User: The target is a bacterial histidine kinase, or possibly one domain of it.

Target sequence: MLCSDYQLSENDNLVSRSQAKRLTAGLDKFKKVVLDFSSINLIGQGFADEVFRVFQNDHPDIEIIPTNAGEDVMRMIMHVLNRK

Starting nanobody, numbered sequentially along the chain: EVQLVESGGGLVQAGDSLRLSCTASGRTSNIQAMAWFRQAPGKEREFVSVIFTYSGSTDYADSVRGRFSISADSAKNTVYLQMNSLKPEDTAVYYCAVGRGISRGRARRLSFYDHWGQGTQVTVSS

A model of the two together, with the target as the first chain:
Amino acid sequence: MLCSDYQLSENDNLVSRSQAKRLTAGLDKFKKVVLDFSSINLIGQGFADEVFRVFQNDHPDIEIIPTNAGEDVMRMIMHVLNRK
Amino acid sequence: EVQLVESGGGLVQAGDSLRLSCTASGRTSNIQAMAWFRQAPGKEREFVSVIFTYSGSTDYADSVRGRFSISADSAKNTVYLQMNSLKPEDTAVYYCAVGRGISRGRARRLSFYDHWGQGTQVTVSS
């Protein structure tokens, strides 16, 4: 099973769909991708939608797992998942 | 590092109700889904129900929908399964499981869950 860990930083500009697409490029070879939000307080709605809904729907064999995410980050993730 | 303790199993008659509970302890900070699976003699472990801690969203196997109800007390890291209108085919060892994933579409898979309890026996006599 291929797994990848990514520690995110504020310099990754976690706001837009284009930044999300850059992050998810090349992830199709992994079964699980763990995103470490320990240094991140907020993420954009476009970013969250692209990573946790759109990419996940397009790649049903790949799981994106947020870890160490604070309340605001998790609230945004749940917001985009609950819209549909 | 995460420990799960199930309780509430027992022997009941068809038509009875039973309530299972499962409490997670240890490193619980990234638990995002809590679920029940069951394994009947001679069968593979199968999904029963799941609840997601951040949204309260739930899902049920078709065979239990309308009869079983899952709920959670997030402050206590505890999940409950209320089982009503029990049938002999509900006889199984019931397992609590927890996972870090957030995708509802994957929550029926065994591989979605990182930690499992020891199980509690439920026996429904006709």
């Amino acid at each position: 099973m291929l797994c990848s860990d990514y520690q995110l930083s504020e310099n990754d500009n976690l706001v837009s769909r284009s930044q999300a697409k850059r992050l998810t490029a090349g992830l199709d070879k992994f079964k699980k991708v763990v995103l470490d939000f320990s240094s991140i307080n907020l993420i954009g709605q476009g970013f969250a939608d692209e990573v946790f809904r759109v990419f996940q729907n397009d790649h049903p064999d790949i799981e994106i797992i947020p870890t160490n995410a604070g309340e605001d980050v998790m609230r945004m993730i749940m917001h985009v998942l609950n819209r549909k | 590092e995460v420990q799960l303790v199930e309780s509430g199993g027992g022997l009941v008659q068809a038509g009875d109700s039973l309530r299972l509970s499962c409490t997670a302890s240890g490193r619980t900070s990234n638990i995002q889904a809590m679920a029940w699976f069951r394994q009947a003699p001679g069968k593979e472990r199968e999904f029963v129900s799941v609840i997601f801690t951040y949204s309260g969203s739930t899902d049920y196997a078709d065979s239990v929908r309308g009869r079983f109800s899952i709920s959670a007390d997030s402050a206590k890291n505890t999940v409950y399964l209320q089982m009503n209108s029990l049938k002999p085919e509900d006889t199984a060892v019931y397992y609590c499981a927890v996972g870090r994933g957030i995708s509802r579409g994957r929550a029926r898979r065994l591989s979605f869950y990182d930690h499992w309890g020891q199980g509690t026996q439920v026996t429904v006599s006709s």

All structures and binding outcomes here are computed predictions, not laboratory measurements.

Suppose Y54P+S57D is introduced into the nanobody. What happens to binding?

Expert: Predicted binding decreases. These CDR2 edits swap an aromatic ring for a rigid proline and add a negative charge. Neither the starting nanobody nor this candidate can be placed reliably on the target, so contacts cannot explain the drop. The starting design remains the parent sequence.

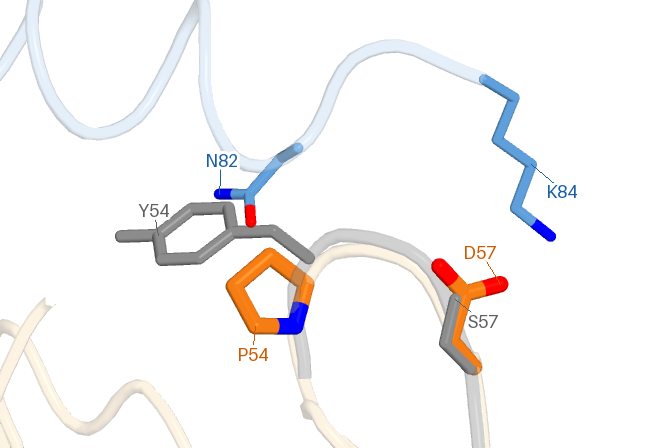
Y54P+S57D near target N82 and K84, with the old binder laid onto the new pose, old side chains in gray, new ones in orange and target residues in blue. These views use one predicted model apiece and draw its polar contacts as dashes; the text follows the consensus of the predictions, so the two can differ.

User: Is the N30G+Q32Y candidate worse at binding the target than the parent sequence?

Expert: Yes, it is predicted to be worse. CDR1 trades two amide side chains for a flexible glycine and a bulky tyrosine. There is still no dependable pose to interpret, and both edits are dropped.

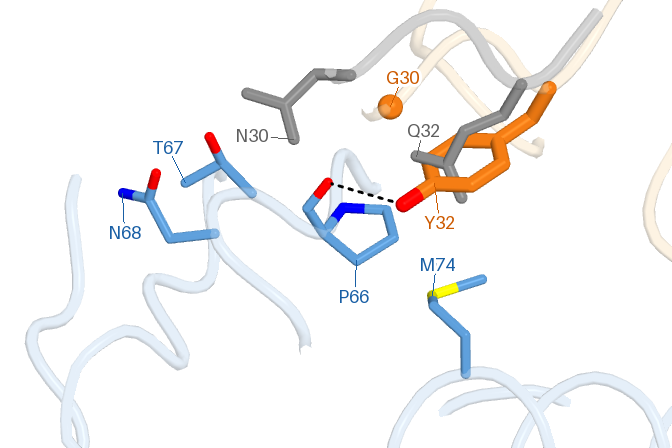
N30G+Q32Y with target P66, T67, N68 and M74.

User: If the S57D+R106W candidate were made, would it lose grip on the target?

Expert: No, its predicted grip stays about the same. CDR2 gains an acid and CDR3 exchanges a positive charge for a large ring. With the placement uncertain before and after, this says little about either position. The parent sequence is unchanged.

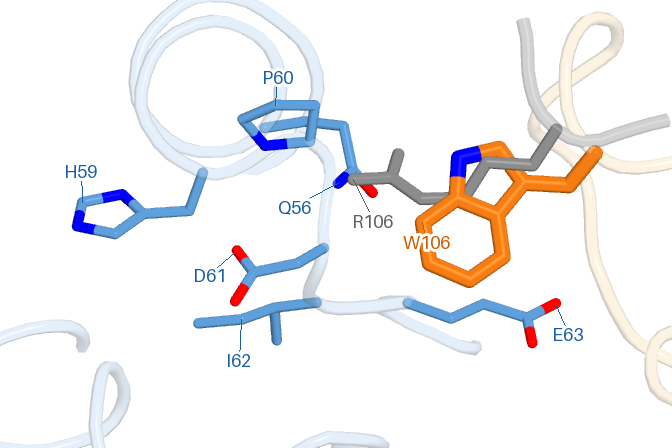
R106W with target Q56 and the stretch from H59 to E63.

User: Good or bad for binding: Q32H+Y54F?

Expert: Good, with a large predicted gain. The nanobody now takes a well-defined position. H32 in CDR1 rests against target P66, on a strand, and M74, on a helix, while F54 in CDR2 meets the same methionine.

Flat rings suit these nonpolar side chains, and removing the tyrosine hydroxyl may avoid burying a polar group. The edits arrive together, so neither gets sole credit. Both enter the parent sequence.

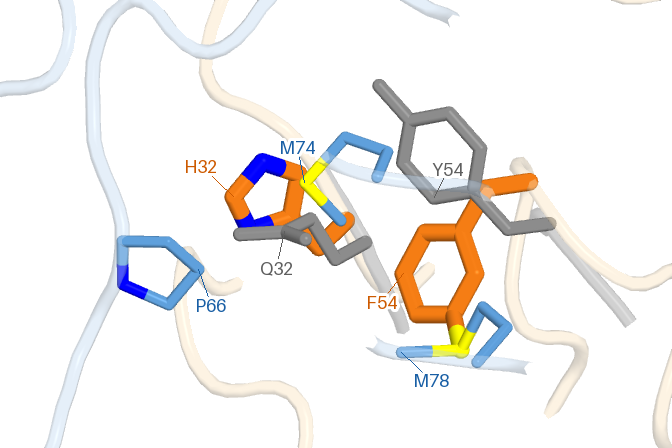
Q32H+Y54F with target P66, M74 and M78.

User: Relative to the parent sequence, would G101R+I102L be expected to raise or lower binding?

Expert: Lower it, most likely by a lot. In the parent's CDR3, G101 grazes target E63 and I65, and I102 sits against the hydrophobic group of target F52, P66 and M78. The candidate has no reliable pose. Arginine may not fit where glycine does, or leucine's different branching may spoil the packing. Neither edit is kept.

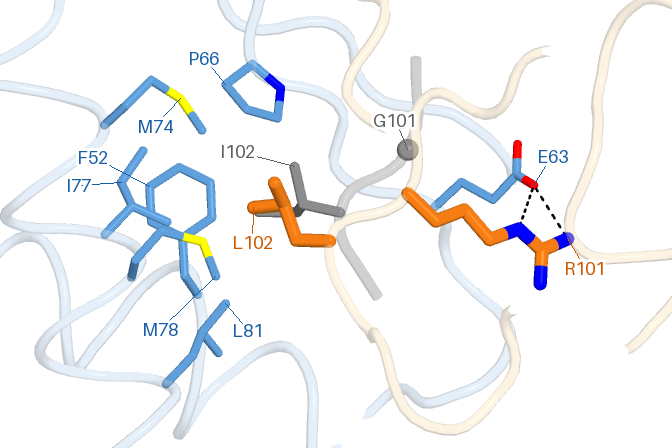
G101R+I102L with target F52, E63, P66, M78 and nearby helix residues.

User: What happens to binding with I102L+R106Q?

Expert: Predicted binding decreases sharply, and the pose becomes uncertain. The parent's R106, in CDR3, hydrogen-bonds to the backbone of target P60 and I62 in a loop and lies against target E63. Glutamine is shorter and neutral, so it may fail to hold that loop, though I102L could also be responsible. The parent sequence stands.

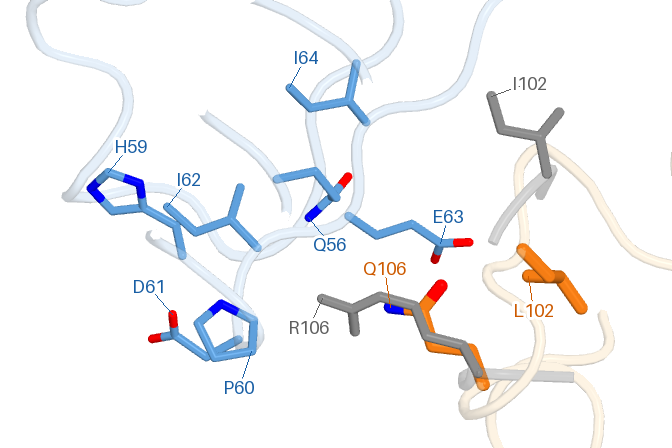
I102L+R106Q laid onto the earlier design's pose, with target Q56 and H59 through I64.

User: Is F54L+F112Y worse at binding than the parent sequence?

Expert: Yes, far worse in the prediction. The parent's F54 contacts target M74, and its F112, in CDR3, leans on target E63. With one ring removed and a hydroxyl added to the other, the nanobody has no clear placement. Either edit could disturb the packing, and both are discarded.

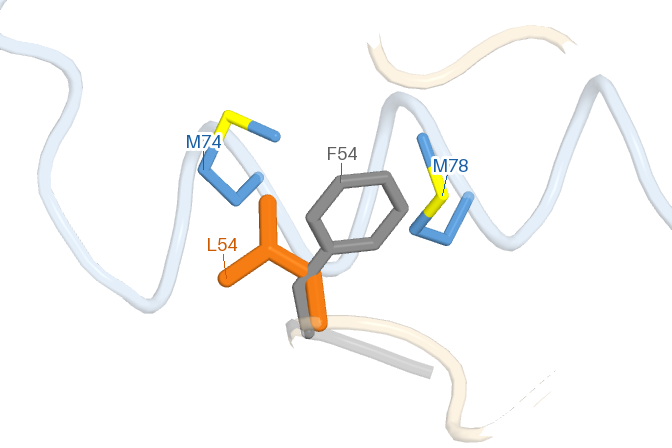
F54L laid onto the earlier design's pose, with target M74 and M78.

User: Would a candidate carrying N30R+R106K lose grip on the target?

Expert: Yes, its modelled grip loosens greatly. The parent's N30, in CDR1, touches target T67 and hydrogen-bonds to both the backbone and side chain of target N68. Arginine may be too long for that arrangement. Lysine at binder position 106 keeps the charge but lacks arginine's broad, flat hydrogen-bonding head. No trustworthy pose remains, and the parent sequence stays.

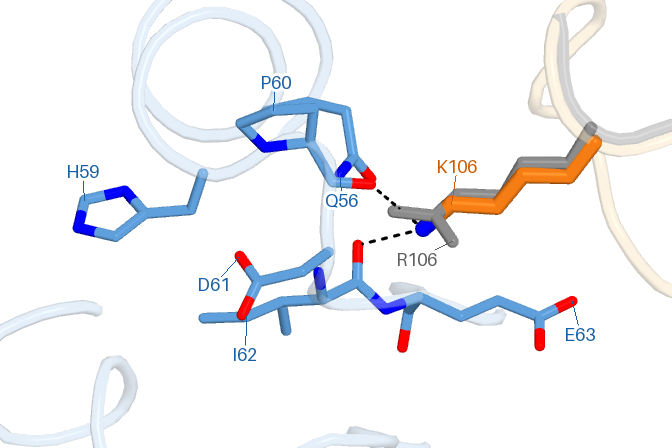
R106K with target Q56 and H59 through E63.

User: Is R100W+R106H good or bad for binding?

Expert: Bad, with a large predicted loss. The parent's R100, in CDR3, only brushes target strand residues V34, I65 and T67. Tryptophan adds rigid bulk there, while histidine probably cannot reach the target backbone as R106 does. The candidate's placement is too uncertain to separate these explanations, and it is set aside.

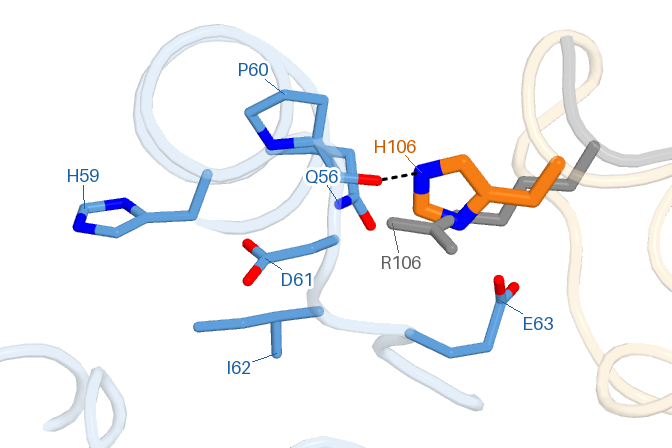
R106H with target Q56, H59, P60, D61, I62 and E63.

User: Would H32I+F54Y be expected to raise or lower binding relative to the parent sequence?

Expert: Lower it, most likely steeply. The edits alter both binder rings that meet target M74, and the defined pose disappears. Restoring tyrosine may put a hydroxyl in an unfavorable place, but branched isoleucine could equally be a poor replacement for histidine against target P66. H32 and F54 stay.

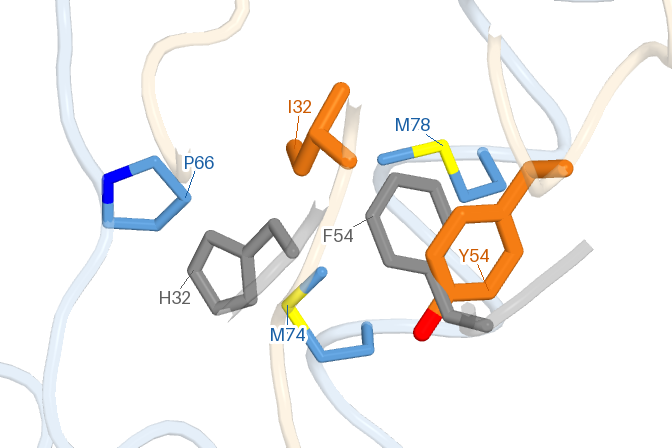
H32I+F54Y with target P66, M74 and M78.

User: Suppose N30H+G101V goes in. What happens to binding?

Expert: It is predicted to fall a long way, with no dependable pose left. Histidine may not reproduce N30's hydrogen bonds to target N68. Valine, like arginine earlier, may crowd the spot where G101 approaches the target strand. Neither edit carries forward.

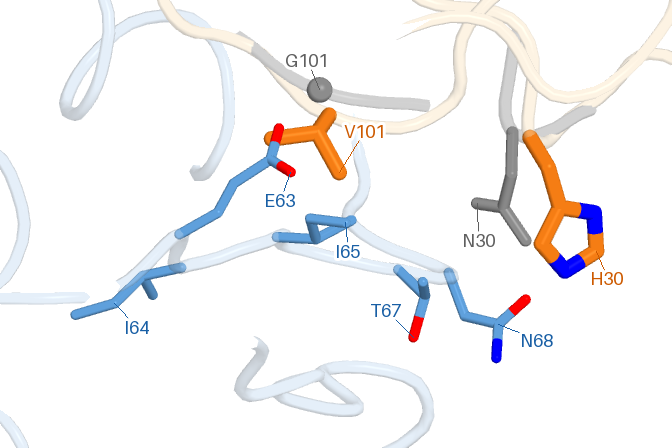
N30H+G101V laid onto the earlier design's pose, with target E63, I64, I65, T67 and N68.

User: Does H32E+F112N bind the target less well than the parent sequence?

Expert: Yes, it is computed to be much worse. Glutamate replaces the ring lying on target P66 and M74, and a small amide replaces the ring beside target E63. Lost packing surface is a plausible cause, although the candidate cannot be positioned well enough to tell. The parent sequence is retained.

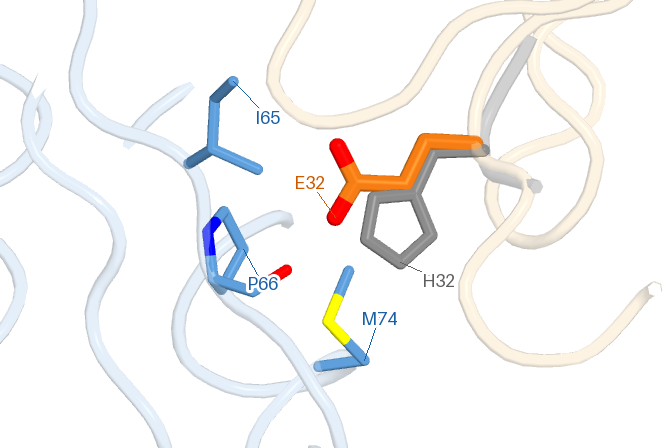
H32E laid onto the earlier design's pose, with target I65, P66 and M74.

User: If S55Q+S103N were made, would it lose grip on the target?

Expert: No, its grip is predicted to tighten. In CDR2, S55 hardly reaches target M78, whereas the longer Q55 lies against it and hydrogen-bonds to target N82. In CDR3, S103 has no consistent contact, and N103 only skims target Q56 and E63.

Elsewhere, binder F54 picks up target R75, and binder R104 hydrogen-bonds to target N82. Binder R106 trades its backbone bond at target P60 for one at Q56 and stops packing against E63. Glutamine's reach along the helix may help, but its effect is not isolated. Both edits join the parent sequence.

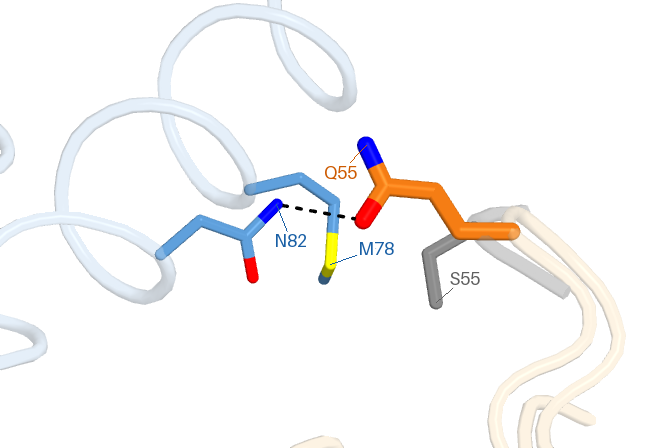
S55Q with target M78 and N82.

User: Good or bad for binding: I102V+R104P?

Expert: Good, according to the prediction. Although smaller than isoleucine, V102 keeps target F52, P66 and M78 and adds I77 and L81. P104 gives up the arginine's hydrogen bond to target N82 and rests on L81 instead.

Binder N103 also settles against target L81, binder R100 meets target I65, and binder R106 gains a hydrogen bond to the target's Q56 side chain. A compact valine and a stiff proline may together seat CDR3 more closely on this hydrophobic surface. This candidate becomes the parent sequence.

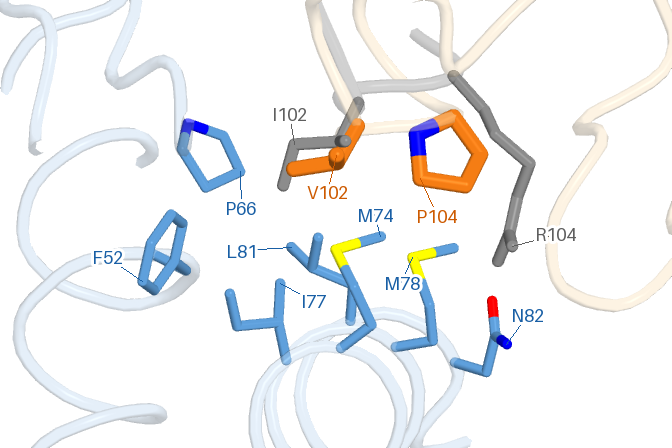
I102V+R104P with target F52, P66, M74, I77, M78, L81 and N82.

User: Relative to that parent sequence, would F54L+R106K raise or lower binding?

Expert: Lower it, by a large predicted margin. F54 spans target E71, M74 and R75, while L54 reaches only M74. The parent's R106 hydrogen-bonds to the backbone of target Q56, H59 and I62 and to the Q56 side chain, and forms a salt bridge with E63. K106 bonds to the target backbone at P60 and I62 and touches E63 without the salt bridge. Binder N103 also loses target L81.

Preserving hydrophobicity and charge thus seems insufficient when the shapes change. Both edits are dropped.

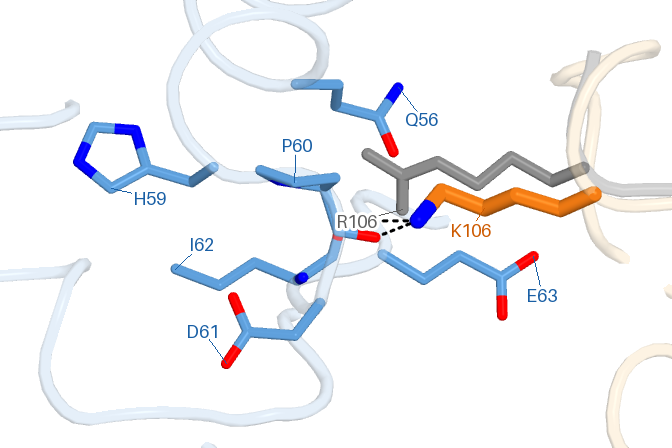
R106K with target Q56 and the segment from H59 to E63.

User: What happens to binding if F54I+Q55F is introduced?

Expert: Predicted binding decreases. I54 contacts target M74, R75 and M78 but not E71. F55 lies against target R75, M78 and H79 but cannot make glutamine's hydrogen bond to N82.

The binder's own F52 gains target M78. However, binder N30 loses its bond to the target's N68 side chain, binder N103 leaves target L81, and binder D114 loses its salt bridge with target K32. The added helix packing apparently does not repay these losses, and the parent sequence stays.

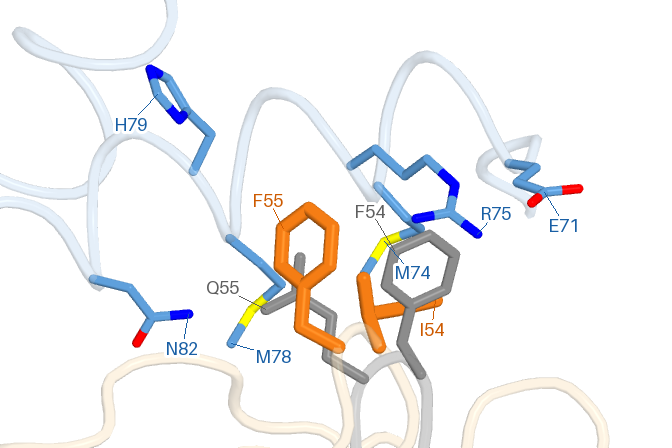
F54I+Q55F with target E71, M74, R75, M78, H79 and N82.

User: Is the F54L+N103Y candidate worse at binding than the parent sequence?

Expert: Yes, it is expected to be worse. L54 keeps target M74 and R75 but loses E71. Y103 retains target L81, adds F52, Q56, E63 and I64, and hydrogen-bonds to the target's F52 backbone.

Meanwhile, binder V102 loses target F52 and I77, and binder R106 shifts a backbone bond from target Q56 to P60. Tyrosine may gain its contacts at its neighbors' expense, though F54L could also explain the decline. Neither is kept.

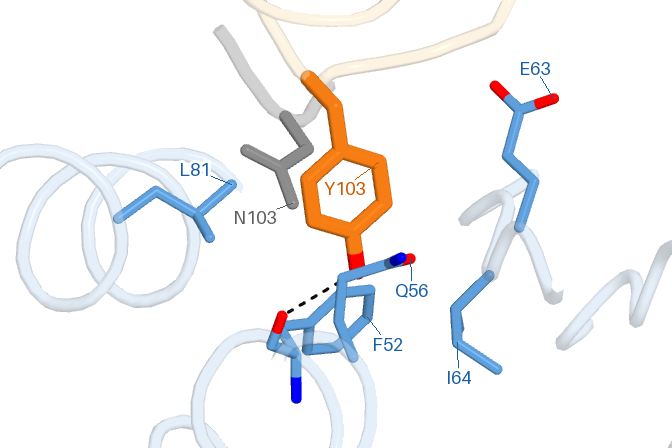
N103Y with target F52, Q56, E63, I64 and L81.

User: Would N103V+R106D loosen the nanobody's grip?

Expert: Yes, the predicted grip loosens drastically, and no clear pose survives. Aspartate puts a negative charge where R106 pairs with target E63, and its side chain cannot donate hydrogen bonds to backbone carbonyls. That is a plausible cause, but valine also replaces N103 against target L81. The parent sequence is unchanged.

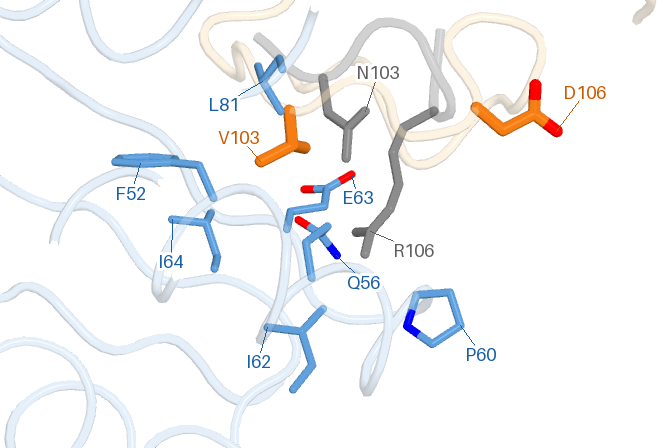
N103V+R106D with target F52, Q56, P60, I62, E63, I64 and L81.

User: Good or bad for binding: H32Y+R100Y?

Expert: Bad, by a wide predicted margin. Y100 keeps target I65 and removes the positive charge that R100 holds near target K32, which might seem helpful. Y32, however, contacts target M78 in place of P66 and M74.

Binder N30 moves toward target A69, losing T67 and its bond to the N68 side chain, and binder F54 loses target E71. The larger ring at position 32 may displace CDR1, though the edits are not separated. Both are discarded.

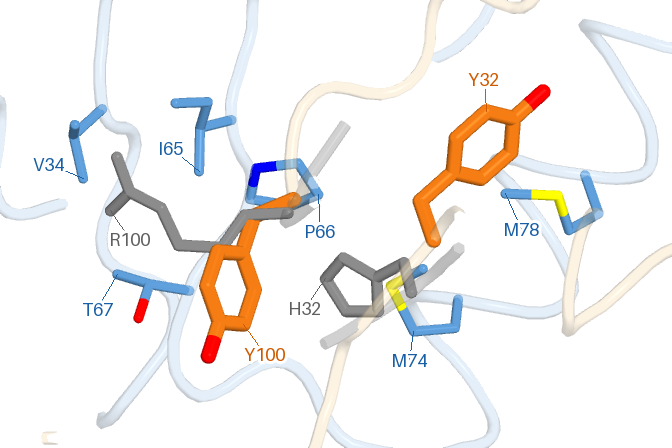
H32Y+R100Y with target V34, I65, P66, T67, M74 and M78.

User: Which design is best overall, and what does this target want from a binder?

Expert: The best carries Q32H+Y54F+S55Q+I102V+S103N+R104P. It has a confidently modelled interface and is predicted to bind far better than the start.

Final sequence: EVQLVESGGGLVQAGDSLRLSCTASGRTSNIHAMAWFRQAPGKEREFVSVIFTFQGSTDYADSVRGRFSISADSAKNTVYLQMNSLKPEDTAVYYCAVGRGVNPGRARRLSFYDHWGQGTQVTVSS

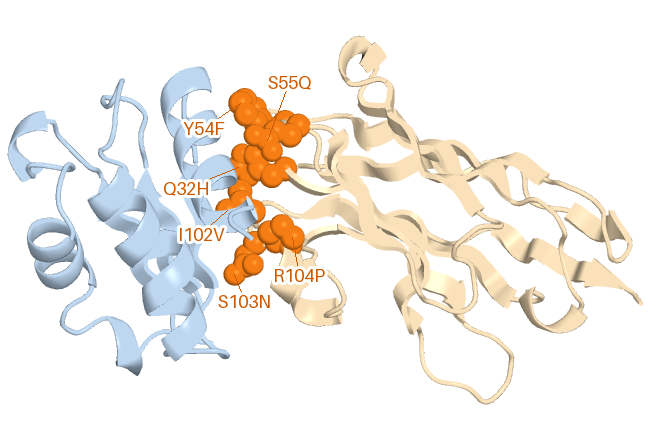
The whole final complex, with the target in pale blue, the binder in pale orange and side chains that differ from the start as orange spheres.

Because the edits come in pairs, each position's preference is an inference. The predictions favor closely fitted cover for the target's hydrophobic surface. That means a modest ring, H32, on target P66 and M74, and a phenyl ring, F54, along target E71, M74 and R75. In CDR3, it means compact V102 among target F52, P66, I77, M78 and L81, with N103 and P104 against L81 and glycine retained at 101.

Around that core, they favor polar side chains of suitable reach: N30 for target N68, Q55 for target N82, and arginine at 106 for the target's backbone at Q56, H59 and I62 and its acidic E63. Binder R109 bonds to the backbone of target P60, binder F112 rests on target E63, and binder D114 pairs with target K32.

Once this interface is in place, the predictions disfavor candidates that replace R106, even with lysine, substitute N30 or H32, add a side chain at 101, put leucine at 102, or exchange F54 for tyrosine or an aliphatic residue. They also argue against extra bulk that gains contacts while unsettling the existing packing and hydrogen bonds.